Researcher: The target is acylphosphatase from Thermanaerovibrio: MTLSCGDEKVALRVLVRGRVQGVGFRHFVHMKAAELGLSGFVRNVGEDQVEALLVGPRSAVEAAVEATSRGPRWSRVDQLSTQPVPLEACEDGPFRVLTSI

The starting antibody Fv is: VH: QVQLVQSGAEVKKPGSSVKVSCEASGVSISNFLISWVRQAPGQGLEWMGGIIPAYNIINYAQKFQGRVTITADGLTSTVYMELSRLRSEDTAVYFCARTPRIGGLLADEIDIWGQGTMVTVSA VL: DIQMTQSPSSLSASVGDRVTITCRASQSVSSYLNWYQQKPGKAPSLLIFSTSNLQSGVPSRFSGSGSGTDFTLTISSLQPEDFATYYCQQRNLYFFTFGQGTKVEIK

This is the structural model for those sequences.
Amino acid sequence: MTLSCGDEKVALRVLVRGRVQGVGFRHFVHMKAAELGLSGFVRNVGEDQVEALLVGPRSAVEAAVEATSRGPRWSRVDQLSTQPVPLEACEDGPFRVLTSI
Amino acid sequence: QVQLVQSGAEVKKPGSSVKVSCEASGVSISNFLISWVRQAPGQGLEWMGGIIPAYNIINYAQKFQGRVTITADGLTSTVYMELSRLRSEDTAVYFCARTPRIGGLLADEIDIWGQGTMVTVSA
Amino acid sequence: DIQMTQSPSSLSASVGDRVTITCRASQSVSSYLNWYQQKPGKAPSLLIFSTSNLQSGVPSRFSGSGSGTDFTLTISSLQPEDFATYYCQQRNLYFFTFGQGTKVEIK
Repeated sequence: MTLSCGDEKVALRVLVRGRVQGVGFRHFVHMKAAELGLSGFVRNVGEDQVEALLVGPRSAVEAAVEATSRGPRWSRVDQLSTQPVPLEACEDGPFRVLTSI
Repeated sequence: QVQLVQSGAEVKKPGSSVKVSCEASGVSISNFLISWVRQAPGQGLEWMGGIIPAYNIINYAQKFQGRVTITADGLTSTVYMELSRLRSEDTAVYFCARTPRIGGLLADEIDIWGQGTMVTVSA
Repeated sequence: DIQMTQSPSSLSASVGDRVTITCRASQSVSSYLNWYQQKPGKAPSLLIFSTSNLQSGVPSRFSGSGSGTDFTLTISSLQPEDFATYYCQQRNLYFFTFGQGTKVEIK
């Protein structure tokens, strides 16, 4: 049971490296973020990376990060790193899948 | 019960690297957040970075980005911290530290500290 | 980054005194504030977690309170074994910040 009462809202940039493109990874992240009520985005970067911005209650963001580190079937996450983002730099709204860069 | 046992003291020259190990006795550490915290003589505690081995989630303090590497070996329940391009101001005691889980969620505290490893950087 | 500022940086007190140490965060940390005790030559040890919960084995003369940005550690009746340095700490996601420490000396 995830507790969100009393959690502070945070924003976290997540960078995932590995066999994470062409395996449904962005859809997986999108579904987890929606399930957890998070805002932000996910997109492919280059040929072997996925970038996400996760915005919401701290416990929900941490749950999404751990789910992302496992990924969908057929993915291989070699490394996941994070960087805090100031909330004032983030817009509210539904979680989005953005075009690749 | 659970103990974190660190490798022994090191004396290093400026410009070299040091690699400190931290081994958990009795249990796996793969699902916990393992941090590295250093303390220069007479100074406070300084968080350097951390790893959750099971998820390969690795984060570094900005000050150490590019010089510190934290890795884990799941077979031996050991975490390593390597600090490169050493300077005299890197002389410190280096601690590994564990953050536990409560009901599957990461806690906010460190409940177990290693004994510390003195690293002395001198010409 | 969340910065943690402790006050005072050091203090001297007599056995039996009530001692109060404060910790202020640069932004809200809700009730996720922890306290550690460190004696000379030793690793730190957890004293209080989540603002007010005593770690197992910690004497009841220690207590913690606060919320948001302002927190206190209180020793109700200082004992000789309480001379040490005390640190507050918080975790923001995967990043930890410690206060600079408060050295408590027994007169």

Modeller: All structures and binding outcomes here are computed predictions, not measurements.

Researcher: The first mutant swaps L to R at position H:105, numbering sequentially along each chain (H: heavy, L: light, target unprefixed). This CDR-H3 leucine has no steady target contact. Is binding predicted to rise, fall or hold?

Modeller: It rises, making this the parent sequence. The arginine forms a salt bridge with D7, which probably outweighs sitting near the positive R58 and losing the contact between L:Y32 and R58.

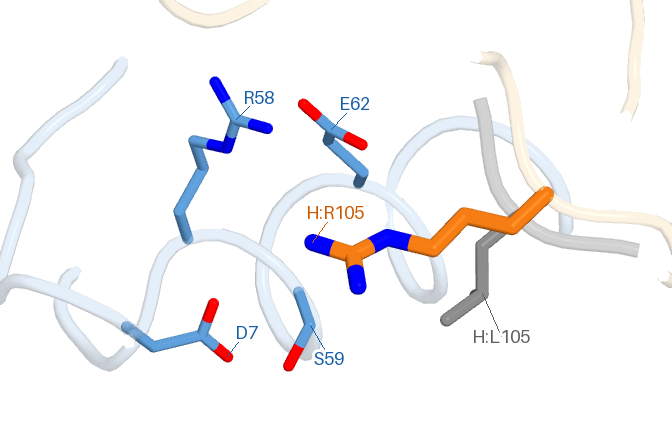
L to R at H:105 near D7 and R58, with the old side chain gray, the new one orange and target residues blue. These views use one predicted model apiece and draw its polar contacts as dashes; the text follows the consensus of the predictions, so the two can differ.

Researcher: Next come Y to S at H:55, N to T at H:56 and Y to N at L:94. H:Y55 touches S69 and R70, H:N56 lies along D78 to L80 with backbone hydrogen bonds, and L:Y94 touches L12, V65 and T82. What's the predicted effect on binding?

Modeller: Strongly negative, with no reliable pose. Replacing two rings with small polar groups plausibly removes too much packing, though no single swap can be blamed.

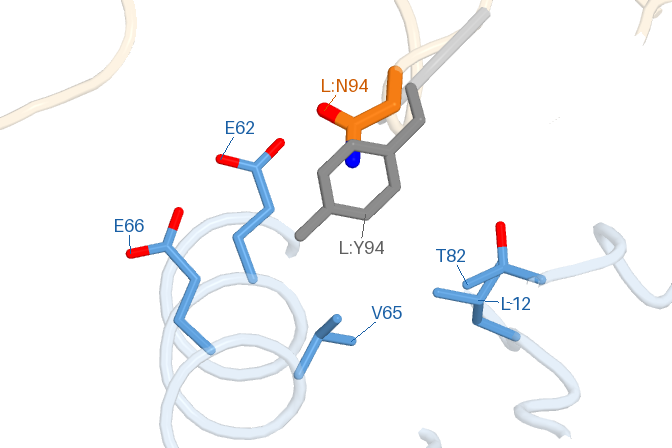
Y to N at L:94, overlaid on the earlier pose near L12, V65 and T82.

Researcher: Take L to F at L:93, in CDR-L3, where leucine touches V10, L12, R58, V61 and E62. Weaker or stronger in the model?

Modeller: Stronger, and it's carried forward. The ring trades R58 for P84 and keeps the rest, probably filling this largely hydrophobic patch more fully. H:N56 also moves a hydrogen bond from D78's backbone to V77's.

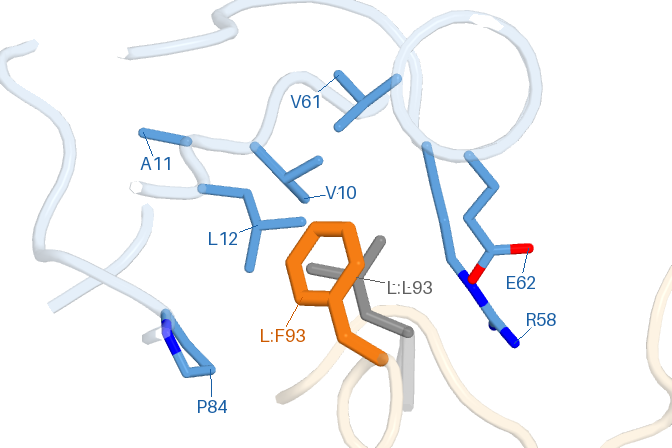
L to F at L:93 among V10, L12, V61, E62 and P84.

Researcher: Consider Y to Q at H:55, N to R at H:59 and F to I at L:95. The tyrosine touches E66 and S69, the asparagine hydrogen-bonds to T82's side chain and backbone, and the phenylalanine touches T82 and P84. Is this predicted to be better, worse or the same?

Modeller: Far worse, without a dependable pose. A long arginine may not fit beside T82, but two rings disappear as well.

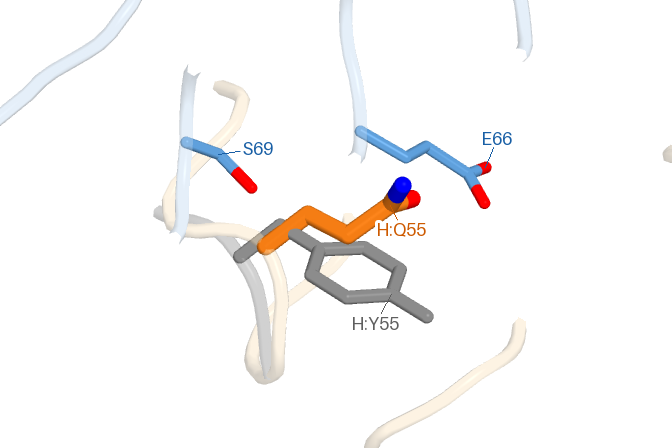
Y to Q at H:55, overlaid on the earlier pose beside E66 and S69.

Researcher: What about N to S at H:59, that T82 partner, with N to V at L:92, which touches P84? Do they reduce predicted binding?

Modeller: Yes, they reduce it. Serine still bonds to T82 but misses its backbone, perhaps being too short. Valine leaves P84 and only grazes V10. Either loss could matter, despite new backbone hydrogen bonds elsewhere.

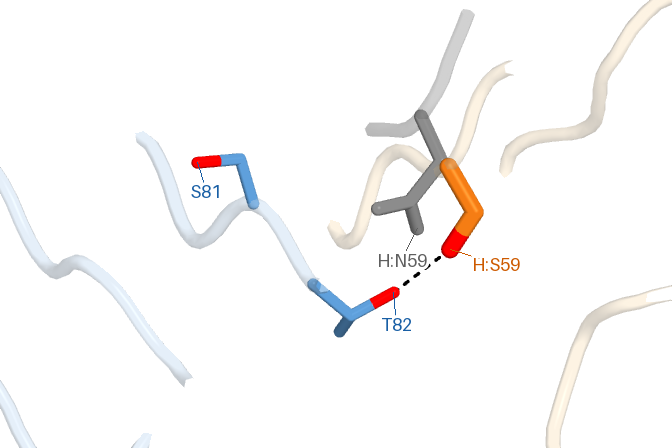
N to S at H:59 beside S81 and T82.

Researcher: Now I to W at H:58 and R to H at H:101. The isoleucine touches Q79 and pairs backbones with L80, while the arginine salt-bridges E66. Does that raise, lower or preserve modelled binding?

Modeller: It lowers it sharply, leaving no credible pose. Tryptophan may crowd the target's strand, and the shorter, mostly neutral histidine is an unlikely substitute in a salt bridge.

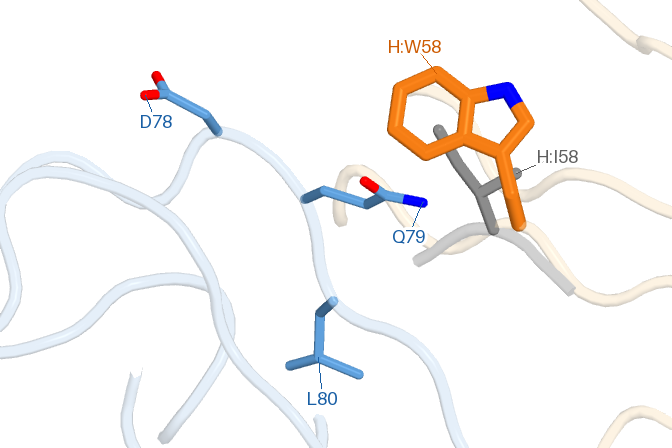
I to W at H:58 beside D78, Q79 and L80.

Researcher: What's the predicted effect of S to G at L:28, a CDR-L1 position without steady target contact?

Modeller: Neutral, so the parent sequence stays. Glycine makes no lasting contact either, which probably explains it.

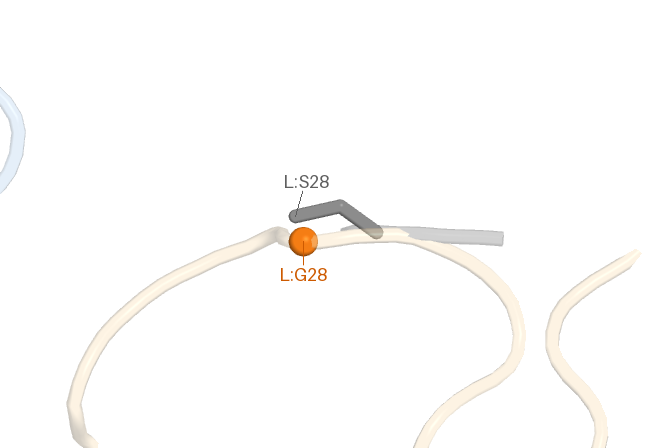
S to G at L:28, with no target residue close enough to draw.

Researcher: Take I to L at H:58, against Q79 and L80, plus F to Y at L:95, against T82 and P84. Is predicted binding weaker or stronger?

Modeller: Stronger, and both swaps join the parent sequence. Leucine keeps isoleucine's contacts. Tyrosine stays against P84 and adds a hydrogen bond to T82's backbone, presumably through its hydroxyl. That bond is a plausible cause, but neither swap is tested alone.

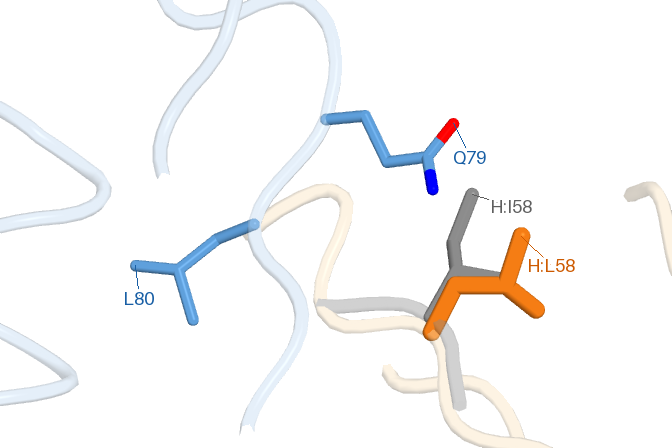
I to L at H:58 beside Q79 and L80.

Researcher: This mutant has Y to P at H:55, R to H at H:101 and S to A at L:28. The tyrosine touches E66, S69 and R70, the arginine pairs with E66, and the serine has no steady partner. Better, worse or the same in the prediction?

Modeller: Much worse. Proline reaches only S69, histidine offers E66 just a hydrogen bond, and alanine brushes E8. L:N92 and L:F93 also lose P84. The weakened grip around E66 may contribute.

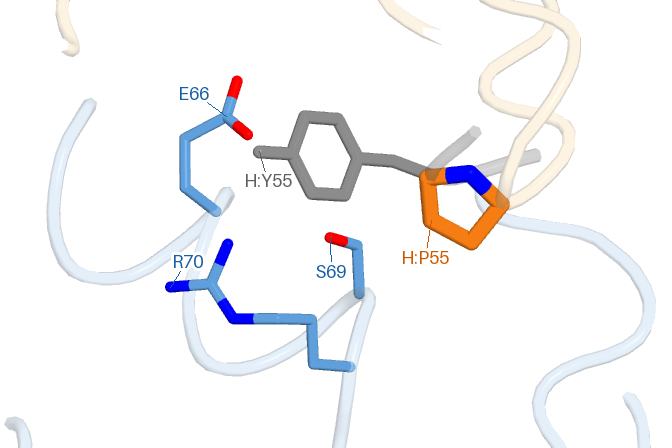
Y to P at H:55 facing E66, S69 and R70.

Researcher: Suppose we have Y to L at H:55, V to S at L:29 and N to D at L:92. The tyrosine has those same helix contacts, the valine has no steady ones, and the asparagine touches P84. Does predicted binding drop?

Modeller: No, it holds, and the parent sequence is unchanged. Leucine keeps E66 and R70, serine stays clear, and aspartate exchanges P84 for a salt bridge with R58. Gains and losses may cancel.

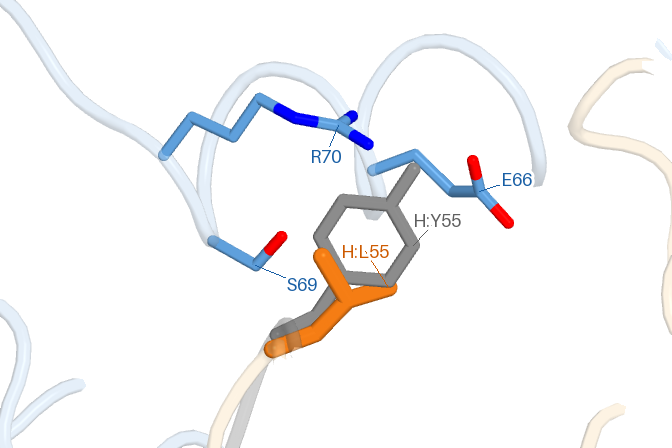
Y to L at H:55 facing E66, S69 and R70.

Researcher: Now pair Y to L at H:55, on that helix, with I to V at H:52, which only skims E66. Does modelled binding rise, fall or hold?

Modeller: It falls steeply. Valine loses touch with the target, leucine keeps only E66, and L:F93 loses P84. Since leucine was tolerated in the previous mutant, H:I52 may support CDR-H2, though the accompanying swaps differ.

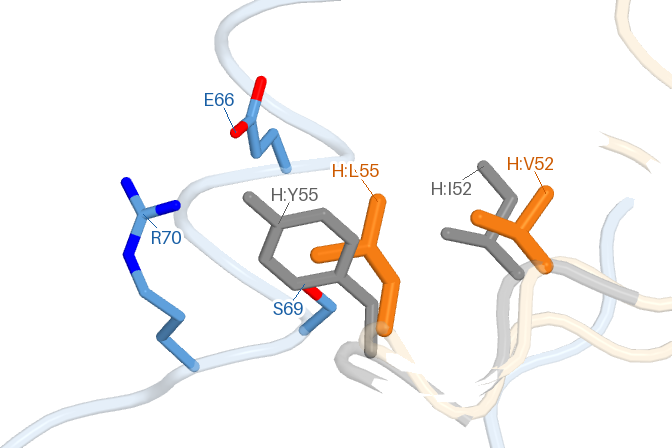
Y to L at H:55 and I to V at H:52, with E66, S69 and R70.

Researcher: Next are D to Y at H:108, R to H at L:91 and Y to V at L:94. The first two positions salt-bridge R58 and E62 respectively, and the tyrosine touches V65 and T82. What's the predicted effect?

Modeller: Very negative, and no trustworthy pose emerges. Giving up two complementary charges and a ring probably costs too much, but their shares can't be separated.

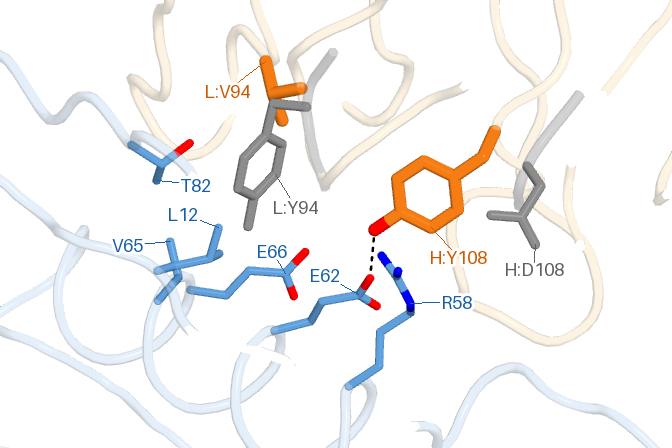
D to Y at H:108 and Y to V at L:94, with R58, E62, V65 and T82.

Researcher: And Y to F alone at L:94, against V65 and T82? Weaker or stronger, as computed?

Modeller: Weaker. Phenylalanine touches the same residues, so the contacts don't explain why the hydroxyl seems to matter.

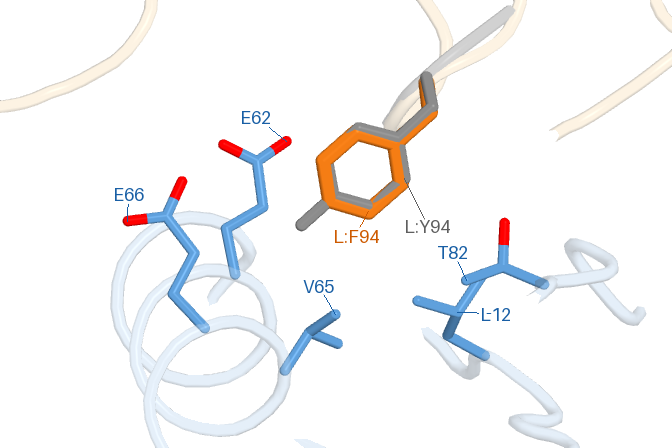
Y to F at L:94 near V65 and T82.

Researcher: Is L to T at H:58, where leucine touches Q79 and bonds to L80, predicted to be better, worse or the same?

Modeller: Far worse. The backbone bond with L80 survives, but the Q79 contact goes and the pose shifts. A small polar side chain probably fails to seat the loop against the strand.

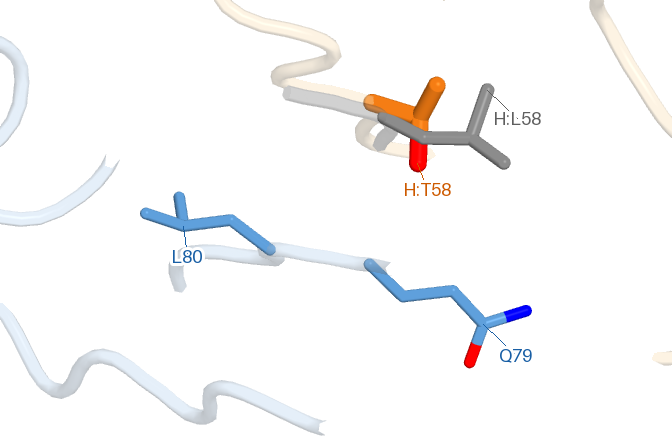
L to T at H:58 beside Q79 and L80.

Researcher: L:Y95 bonds to T82's backbone and touches P84. Does Y to K there reduce predicted binding?

Modeller: Yes, greatly, and no convincing pose remains. A flexible, charged lysine probably can't replace a flat ring against proline.

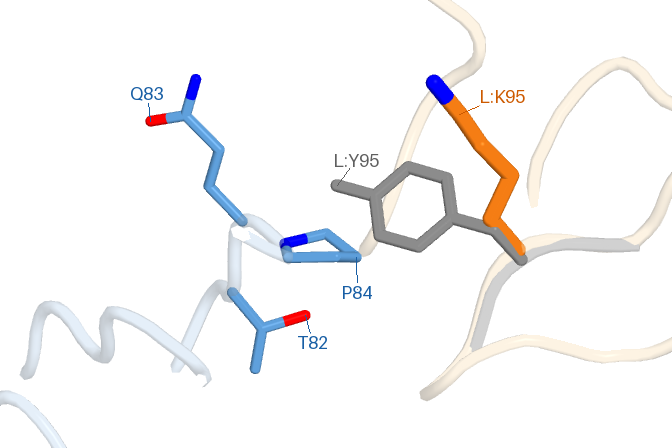
Y to K at L:95, overlaid on the earlier pose beside T82, Q83 and P84.

Researcher: Combine Y to L at H:55, L to V at H:58 and G to R at H:103. The tyrosine touches E66, S69 and R70, the leucine meets Q79 and L80, and the glycine has no steady contact. Do they raise, lower or preserve predicted binding?

Modeller: They raise it, and all are kept. H:L55 holds E66 and R70, H:V58 retains both strand contacts, and H:R103 finds no steady partner, so the contacts leave the gain unexplained. Valine is shaped much like threonine, which suggests that nonpolar character matters at H:58.

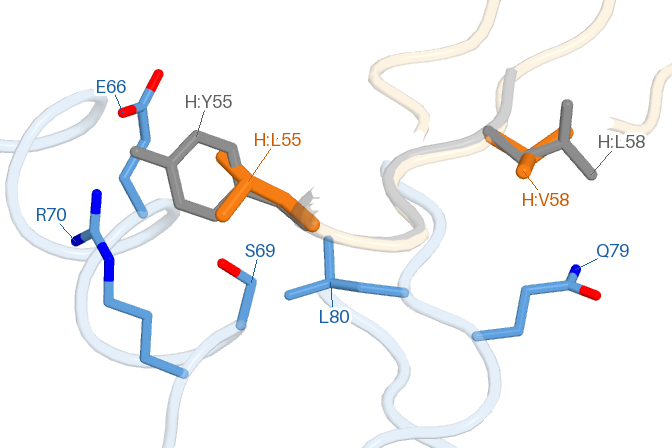
Y to L at H:55 and L to V at H:58, with E66, R70, Q79 and L80.

Researcher: Consider N to H at H:59, which bonds to T82, and R to S at L:91, which salt-bridges E62 and bonds to R58 through its backbone. What's the predicted effect?

Modeller: Strongly negative, with no reliable pose. Serine can't supply the charge, and histidine may not match asparagine's hydrogen-bond geometry; either could be responsible.

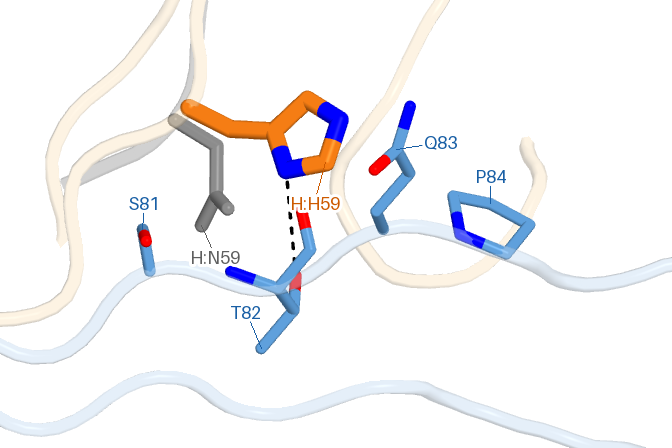
N to H at H:59 beside S81, T82, Q83 and P84.

Researcher: Which design is best overall?

Modeller: The one carrying H:L55, H:V58, H:R103, H:R105, L:F93 and L:Y95. It has a confidently modelled interface and is predicted to bind far better than the start, although the H:R105 bridge to D7 is no longer evident.

Its sequence is: VH: QVQLVQSGAEVKKPGSSVKVSCEASGVSISNFLISWVRQAPGQGLEWMGGIIPALNIVNYAQKFQGRVTITADGLTSTVYMELSRLRSEDTAVYFCARTPRIRGRLADEIDIWGQGTMVTVSA VL: DIQMTQSPSSLSASVGDRVTITCRASQSVSSYLNWYQQKPGKAPSLLIFSTSNLQSGVPSRFSGSGSGTDFTLTISSLQPEDFATYYCQQRNFYYFTFGQGTKVEIK

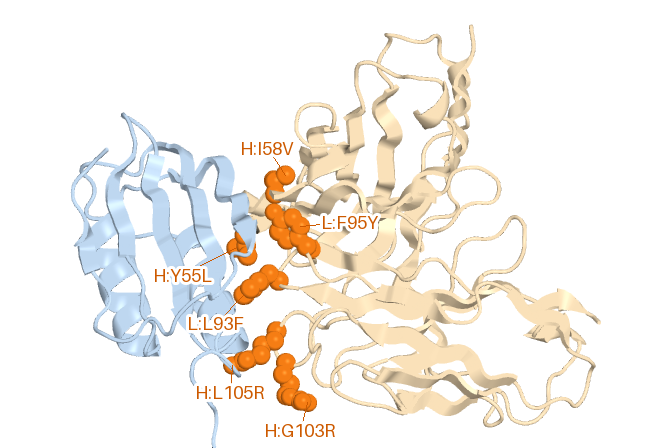
The final complex, with the target pale blue, the binder pale orange and changed side chains as orange spheres.

Researcher: What does this target want from a binder?

Modeller: The predictions favor gripping a helix and the neighbouring strand together. Along the strand, H:N56 and H:N59 hydrogen-bond to V77, L80 and T82, while H:58 wants an aliphatic side chain against Q79. On the helix, H:R101, L:R91 and H:D108 complement E66, E62 and R58, and H:55 accepts leucine or tyrosine. CDR-L3 supplies the rings: phenylalanine at L:93 for the patch around V10, L12 and V61, and tyrosines at L:94 and L:95 against V65, T82 and P84.

They argue against threonine at H:58, phenylalanine at L:94 and lysine at L:95. Removing the helix salt bridges, replacing H:N59 or shortening H:I52 also looks risky, though that evidence comes only from combined swaps.